# Fitting an antibody to a CoA-binding domain

A surface that mixes exposed hydrocarbon with charges of both signs poses a chemical problem: a binder must cover the greasy parts without stranding a charge or pressing it against its like. The target here, a CoA-binding domain-containing protein from Pezizomycotina, offers such a site to an antibody Fv. All structures and outcomes below are computational predictions, with no affinity measured.

Target sequence: METAIRTFFANPRFAVVGASSDTAKYGYKVFAWYLSHGLPVTGINPKTPTILEQQTVPGLDSLEAPSETSVSIITPPAITLKTVERAKELGIKVVWCQPGSENEEVLQFAKNNGITCIANGACVLVDGENGLKLAGRDWKL

Starting antibody: VH: QVQLQQWGAGLLKPSETLSLTCGVYGESVLRHPWSWVRQPPGKRLEWIGEIDQFGLTNYHPSLKSRVTISLDMSKNQFSLNLTSVTAADTAVYFCARMNERSRLSLDPWGQGTLVTVSS VL: DIQMTQSPSFVSASVGDRVTITCRASQGINRFLAWYQQKPGKAPKLVIYAASRLQSGVPSRFSGSGSGTEFTLTISSLQPEDFATYYCQHPQSYISFGQGTKLEIK

In silico complex, binder last:
């Protein structure tokens, strides 16, 4: 777990798949967490072009530097599987499945394809600041 | 360490507006989401809503039409307004911080304010 | 919305007893459950977060367990200062509290 989280926060860029403008949803809360910590983050939402005054992109294909981007995922497991399959094709090396986003098929795909997958109840809202410390990374308070 | 102090009028007549303020000491009000919670006499804790560091709110659906939670960055405070009160709004009202370091938990809490709505 | 149900509603126990309080969620909530202690006239105090992690400054006789829909708070050897009402809480979407369990000395 700690090694995977350190790897996650070692990348210079972040993305949130399932970013949301609905303040009751984890997709909003996770995206807001990155912004409030001053981390370079792209929100991914196929329908909503702007969240928290930040321009979103519709999918992983729109990321500028996918191989240098760590991806937080807040989607149902079937969508998560498609997301991680595309992540492999784009050279994304590390993903964080928020609670409820993964199933066994997602975990097996990541393992078979050399993608580091943080899962099993790990939550960036809970473990993220400690993860930043482990990676030796500064953040905005 | 962070401390919360709250104040506001404790006795209201029906149809008035409940107005409470929570002062945040030891960190910026912009660091965390902040909640209001109430407890009617002898009953469970009821979450009212929260305001986050971007000034966006999330209210319990049963209260959404009557609740406003606001930030005052210059005073490092946040506030609760609840309009059109009735006897059912009689409760002890608490402010609390949603502490990420306490893993999505409310900590610390303010001291509580008893608000009584007369008949 | 997710409903939190506590049992029992009331516990009468002696100093030194082992006490277990249960909280059940209407849907799976993973490990995202907190336990609070509230004494009369006081604000709640966080005891356990993330189902099983002890908050700083809380005595080690308190422990939590569970995941999914069933959770327990255990006090391994009850002390006089432990008499209070205990609430469980889930922080997703709209924060939900259990109805409380009042713990009294026999």
């Amino acid at each position: 777990m700690e090694t995977a989280i350190r790897t996650f926060f070692a990348n210079p860029r972040f993305a949130v798949v399932g970013a949301s403008s609905d303040t009751a949803k984890y997709g909003y809360k996770v995206f807001a967490w990155y912004l409030s910590h001053g981390l370079p983050v792209t929100g991914i939402n196929p329908k909503t072009p702007t969240i928290l005054e930040q321009q979103t992109v519709p999918g992983l294909d729109s990321l500028e530097a996918p191989s240098e981007t760590s991806v937080s995922i807040i989607t149902p497991p079937a969508i998560t599987l498609k997301t991680v399959e595309r992540a492999k094709e784009l050279g994304i090396k590390v993903v964080w499945c928020q609670p409820g986003s993964e199933n066994e098929e997602v975990l097996q795909f990541a393992k078979n394809n050399g993608i580091t997958c943080i899962a099993n109840g790990a939550c960036v809202l809970v473990d993220g600041e400690n993860g930043l410390k482990l990676a030796g990374r500064d953040w905005k308070l | 360490q962070v401390q919360l102090q709250q104040w506001g009028a404790g006795l209201l007549k029906p149809s008035e507006t409940l107005s409470l303020t929570c002062g945040v000491y030891g960190e910026s009000v912009l660091r965390h989401p902040w909640s209001w919670v109430r407890q009617p006499p002898g009953k469970r804790l009821e979450w009212i809503g929260e305001i986050d560091q971007f000034g966006l709110t999330n209210y319990h659906p049963s209260l959404k039409s009557r609740v406003t939670i606001s930030l005052d960055m210059s005073k490092n405070q946040f506030s609760l307004n609840l309009t059109s009160v009735t006897a059912a709004d009689t409760a002890v009202y608490f402010c609390a911080r949603m502490n990420e370091r306490s893993r999505l938990s409310l900590d610390p809490w303010g001291q509580g304010t008893l608000v009584t709505v007369s008949s | 919305d997710i409903q939190m149900t506590q049992s029992p509603s009331f516990v009468s126990a002696s100093v030194g007893d082992r006490v277990t309080i249960t909280c059940r969620a209407s849907q799976g909530i993973n490990r995202f459950l907190a336990w609070y202690q509230q004494k009369p006239g006081k604000a709640p105090k966080l005891v356990i977060y993330a189902a099983s992690r002890l908050q700083s400054g809380v005595p080690s006789r308190f422990s939590g367990s569970g995941s999914g829909t069933e959770f327990t708070l255990t006090i391994s050897s009850l002390q006089p200062e432990d008499f209070a009402t205990y609430y469980c809480q889930h922080p997703q979407s709209y924060i939900s509290f259990g109805q409380g369990t009042k713990l009294e000395i026999k």

Heavy-chain residues carry the prefix H:, light-chain residues L:, and target residues none. Numbering runs sequentially along each chain rather than by an antibody scheme. Each variant is built from and compared with the parent sequence, meaning the best design so far.

## 1. H:L56W and H:R103Y

This pair of mutations is flagged as a possible affinity loss. In the parent, H:L56 in CDR-H2 rests against T23 and Y28, while H:R103 in CDR-H3 grazes V126. The variant cannot be placed reliably on the target, so its contacts are unknown and neither new ring can be singled out.

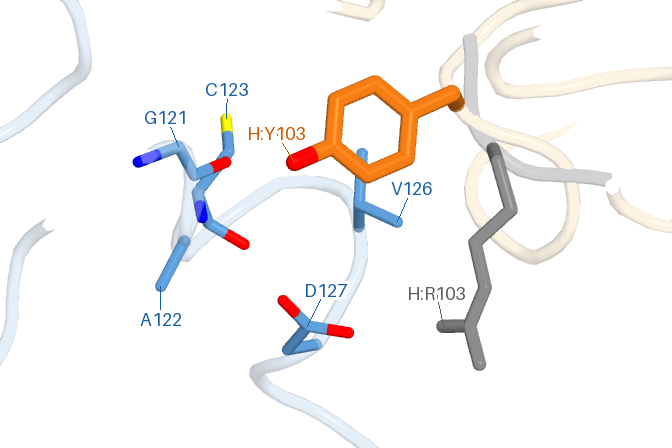
H:R103Y near G121, C123 and V126, with the variant overlaid on the parent's pose (old side chain gray, new orange, target residues blue). Only one of the repeated predictions is pictured each time, with dashes for its possible hydrogen bonds; the text follows the consensus of the predictions, so the two can differ.

## 2. L:S93Y

Under L:S93Y, predicted affinity moves downward. The small CDR-L3 serine lightly brushes A24, and with tyrosine there, no dependable pose emerges. A large ring may be hard to accommodate so near this target loop.

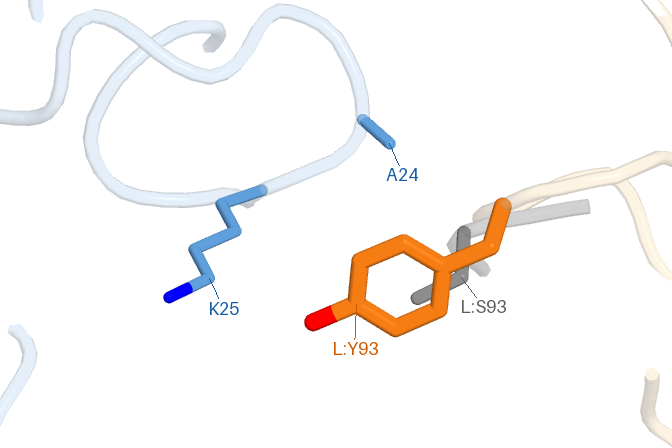
L:S93Y beside A24 and K25.

## 3. H:R31I, H:L56F and H:R101E

Consider these mutations, which together are predicted to worsen binding greatly. In the parent, H:R31 lies against L141, H:L56 meets T23 and Y28, and H:R101 forms a salt bridge with E129. The variant's placement is uncertain. Glutamate at H:101 would turn attraction into repulsion, a plausible cause, although the other mutations may contribute.

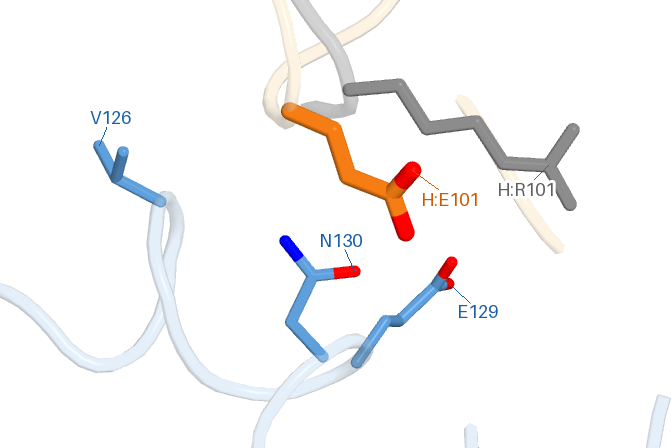
H:R101E with V126, E129 and N130.

## 4. H:L56R

Modelled with the target, the H:L56R variant is seemingly a stronger binder. Arginine keeps leucine's contact with Y28 and exchanges T23 for L52. Its long, flexible stem can make nonpolar contacts while its charged tip stays hydrated, which may suit this spot. The variant becomes the parent sequence.

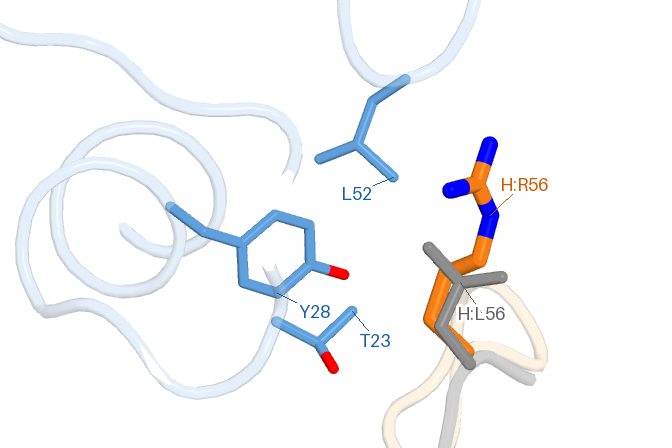
H:L56R among T23, Y28 and L52.

## 5. H:E100Y and H:R103Y

These CDR-H3 mutations are flagged as a possible large affinity gain. H:E100 sits close to the like charge of E129, whereas the new tyrosine settles against W33 and L125. At H:103, an arginine touching L125 gives way to a ring that covers C123 and V126 and hydrogen-bonds to the G121 backbone.

The pose shifts: H:R56 reaches T23 as H:N58 leaves it, H:L104 trades V126 for K29, and L:F32 releases C123. Relieving repulsion and covering nonpolar surface probably both help. H:R103Y also appears in variant 1, so a mutation's company matters. Both tyrosines are carried forward.

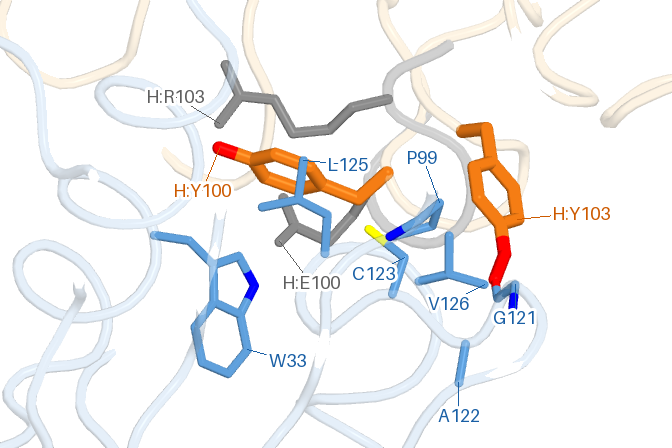
H:E100Y and H:R103Y near W33, G121, C123, L125 and V126, with the old binder overlaid on the new pose.

## 6. H:F54G and H:L104A

Under H:F54G and H:L104A, computed affinity falls sharply. The parent's H:F54 nestles among A32, L35, S36 and L52, and H:L104 leans on K29 and L125. Trimming both leaves no trustworthy pose, probably because so much hydrophobic contact disappears at once.

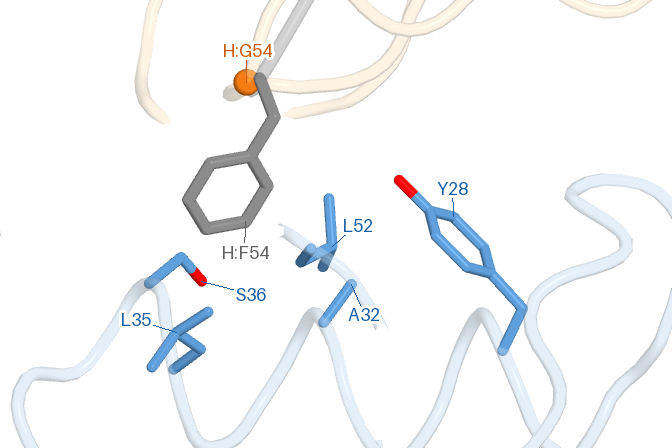
H:F54G amid Y28, A32, L35, S36 and L52, with the variant overlaid on the parent's pose.

## 7. H:D52G and H:T57V

Consider H:D52G with H:T57V, a combination expected to weaken binding substantially. H:D52 both touches and hydrogen-bonds to Y28, while H:T57 bonds to T23 through its backbone. The variant finds no reliable placement. Valine could in principle keep a backbone bond, so suspicion leans toward the missing aspartate, though neither mutation is tested alone.

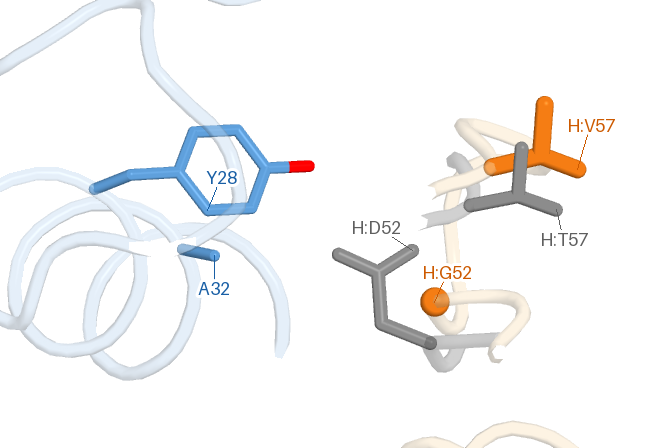
H:D52G and H:T57V, shown with Y28 and A32.

## 8. L:Q92L

In the modelled complex, the L:Q92L variant appears to bind more strongly. Leucine retains glutamine's contact with Y26 and adds K29. An aromatic ring and a lysine's hydrocarbon stem plausibly favor a nonpolar neighbor. Next door, the hydrogen bond from L:S93 to A24 now joins backbone to backbone, and elsewhere H:L30 meets L141. This is the new parent sequence.

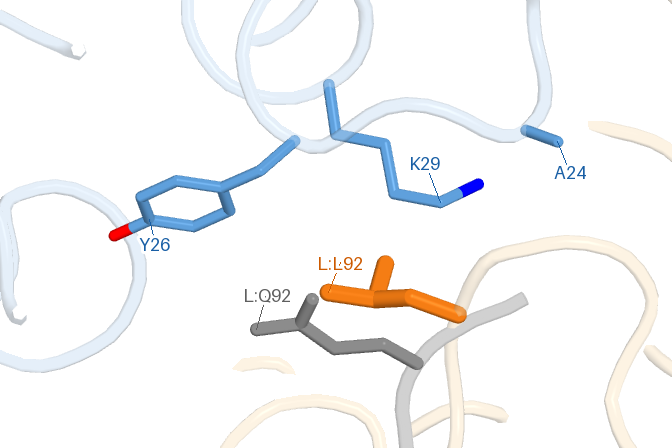
L:Q92L with A24, Y26 and K29.

## 9. H:Q53N, H:Y103F and L:F32L

This trio is flagged as a possible affinity loss. The shorter asparagine at H:53 only skims S36, losing glutamine's hydrogen bond. Phenylalanine at H:103 keeps C123 and V126 and adds Y26 and P99, but lacks the hydroxyl to bond with G121. L:F32 lies against Y26 and P99, whereas leucine holds no lasting contact. H:L30 also leaves L141. Each mutation gives something up, so the cost may be shared.

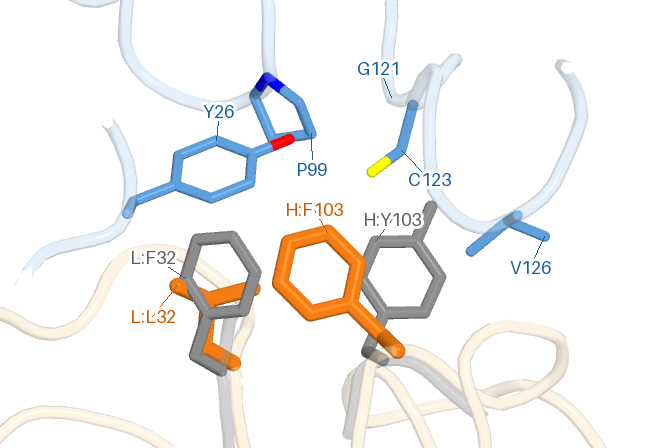
H:Y103F and L:F32L near Y26, P99, G121, C123 and V126.

## 10. L:N30K, L:F32K and L:S93P

Under these light-chain mutations, predicted affinity declines. L:30 moves from P99 to G100, and L:32 keeps Y26 but surrenders P99, which H:Y103 picks up. Proline at L:93 has no backbone NH to donate, and the hydrogen bond with A24 disappears. A salt bridge that the parent makes between H:R56 and E53 also goes. The two lost polar links could outweigh the new contacts.

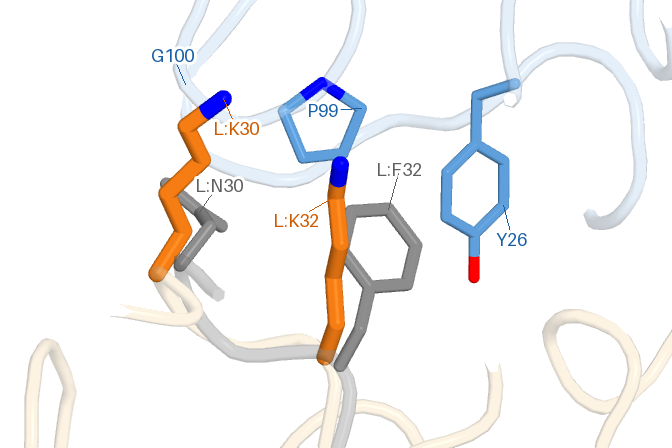
L:F32K and L:N30K beside Y26, P99 and G100.

## 11. H:Q53L

Consider H:Q53L, which tends to worsen predicted binding. Leucine still touches S36 but cannot make glutamine's hydrogen bond, and H:L30 loses L141. Together with the asparagine of variant 9, this suggests that the position needs both polarity and reach.

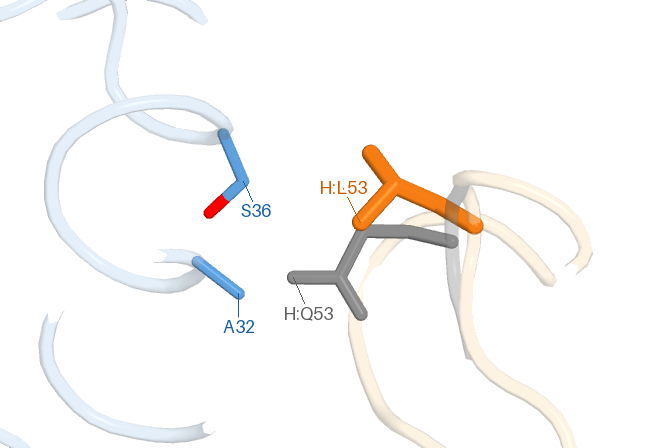
H:Q53L next to A32 and S36.

## 12. H:M98I, L:N30V and L:S93D

Modelled with the target, this variant seems the stronger binder. H:M98 only grazes K29, and isoleucine makes no persistent contact. Valine at L:30 touches G100 in place of asparagine's P99. Aspartate at L:93 preserves serine's backbone bond with A24 and adds a salt bridge to K25. Meanwhile, L141 loses its contact with H:L30 and its backbone hydrogen bond with H:R31.

The new charge pair is the most apparent explanation, but no variant isolates it. All three mutations enter the parent sequence.

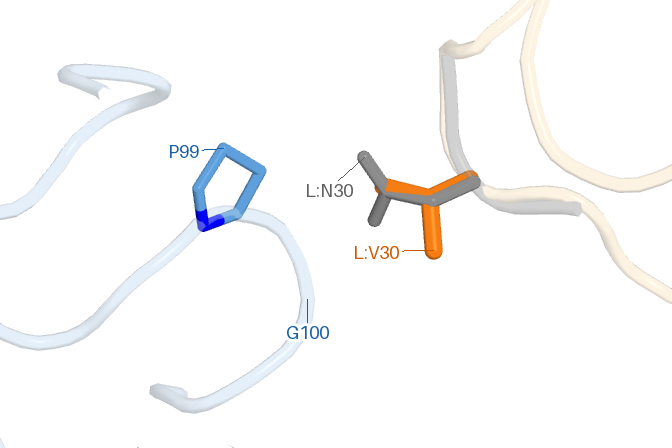
L:N30V near P99 and G100.

## 13. H:T57S

H:T57S is flagged as probably neutral for affinity. Both residues hydrogen-bond to T23 through the backbone, so threonine's extra methyl group seems to matter little. The parent keeps its threonine.

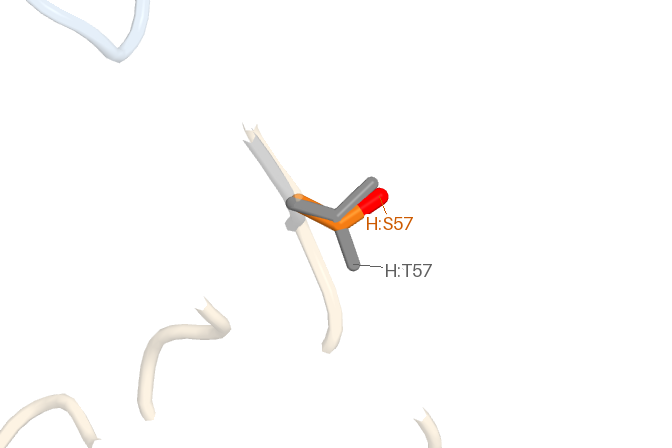
H:T57S, with no target residue near enough to be drawn.

## 14. H:E50Q and H:R101Y

Under H:E50Q and H:R101Y, computed affinity moves downward. H:E50 forms a salt bridge with K29, whereas neutral glutamine just brushes K29 and T23. Tyrosine at H:101 touches V126 but replaces arginine's salt bridge to E129 with a hydrogen bond. These contacts apparently do not repay the loss of two charge pairs, and the parent stands.

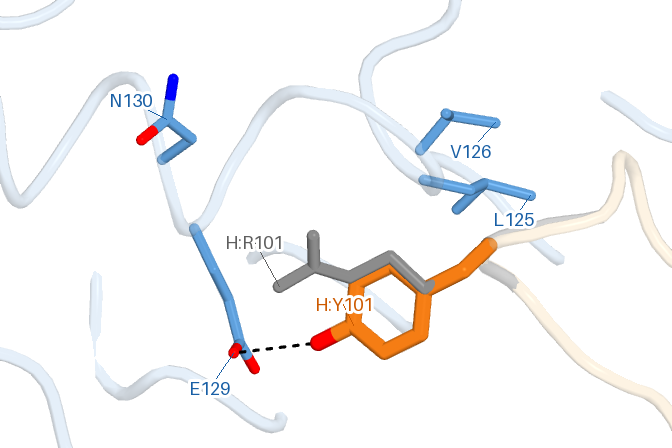
H:R101Y with L125, V126, E129 and N130.

## What this target wants

The best design is variant 12, which carries H:L56R, H:M98I, H:E100Y, H:R103Y, L:N30V, L:Q92L and L:S93D. It has a confidently modelled interface and is predicted to bind far better than the starting antibody.

Final antibody: VH: QVQLQQWGAGLLKPSETLSLTCGVYGESVLRHPWSWVRQPPGKRLEWIGEIDQFGRTNYHPSLKSRVTISLDMSKNQFSLNLTSVTAADTAVYFCARINYRSYLSLDPWGQGTLVTVSS VL: DIQMTQSPSFVSASVGDRVTITCRASQGIVRFLAWYQQKPGKAPKLVIYAASRLQSGVPSRFSGSGSGTEFTLTISSLQPEDFATYYCQHPLDYISFGQGTKLEIK

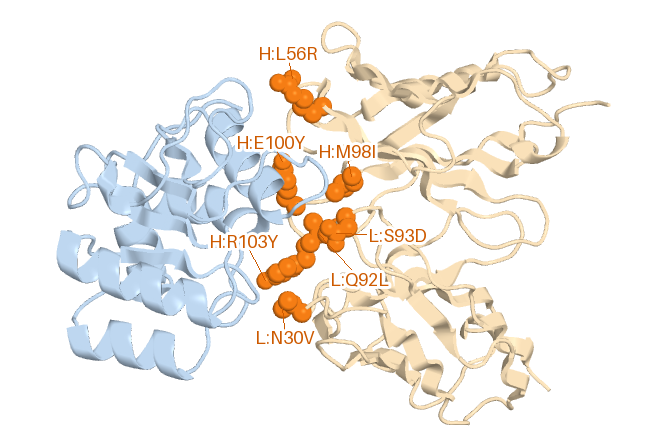
The whole final complex, with the target pale blue, the binder pale orange and side chains that differ from the start as orange spheres.

The predictions favor aromatic rings over the target's nonpolar patches: H:F54 at A32, L35 and L52, H:Y100 at W33 and L125, H:Y103 at C123 and V126, and L:F32 at Y26 and P99. Leucines at H:104 and L:92 supply hydrocarbon beside K29, and a long, flexible arginine suits H:56.

Around these, they favor complementary charges, with H:E50 facing K29, L:D93 facing K25, and H:R31 and H:R101 facing E129. Hydrogen bonds link H:Q53 to S36, H:D52 to Y28 and H:Y103 to G121, while H:57 and L:93 bond through their backbones. H:57 accepts serine or threonine.

The predictions disfavor tyrosine at L:93 and leucine at H:53. On the weaker evidence of combined mutations, they also argue against acids near E129, rings at H:56, proline at L:93, neutralizing the salt bridges, and shrinking the side chains that cover the target.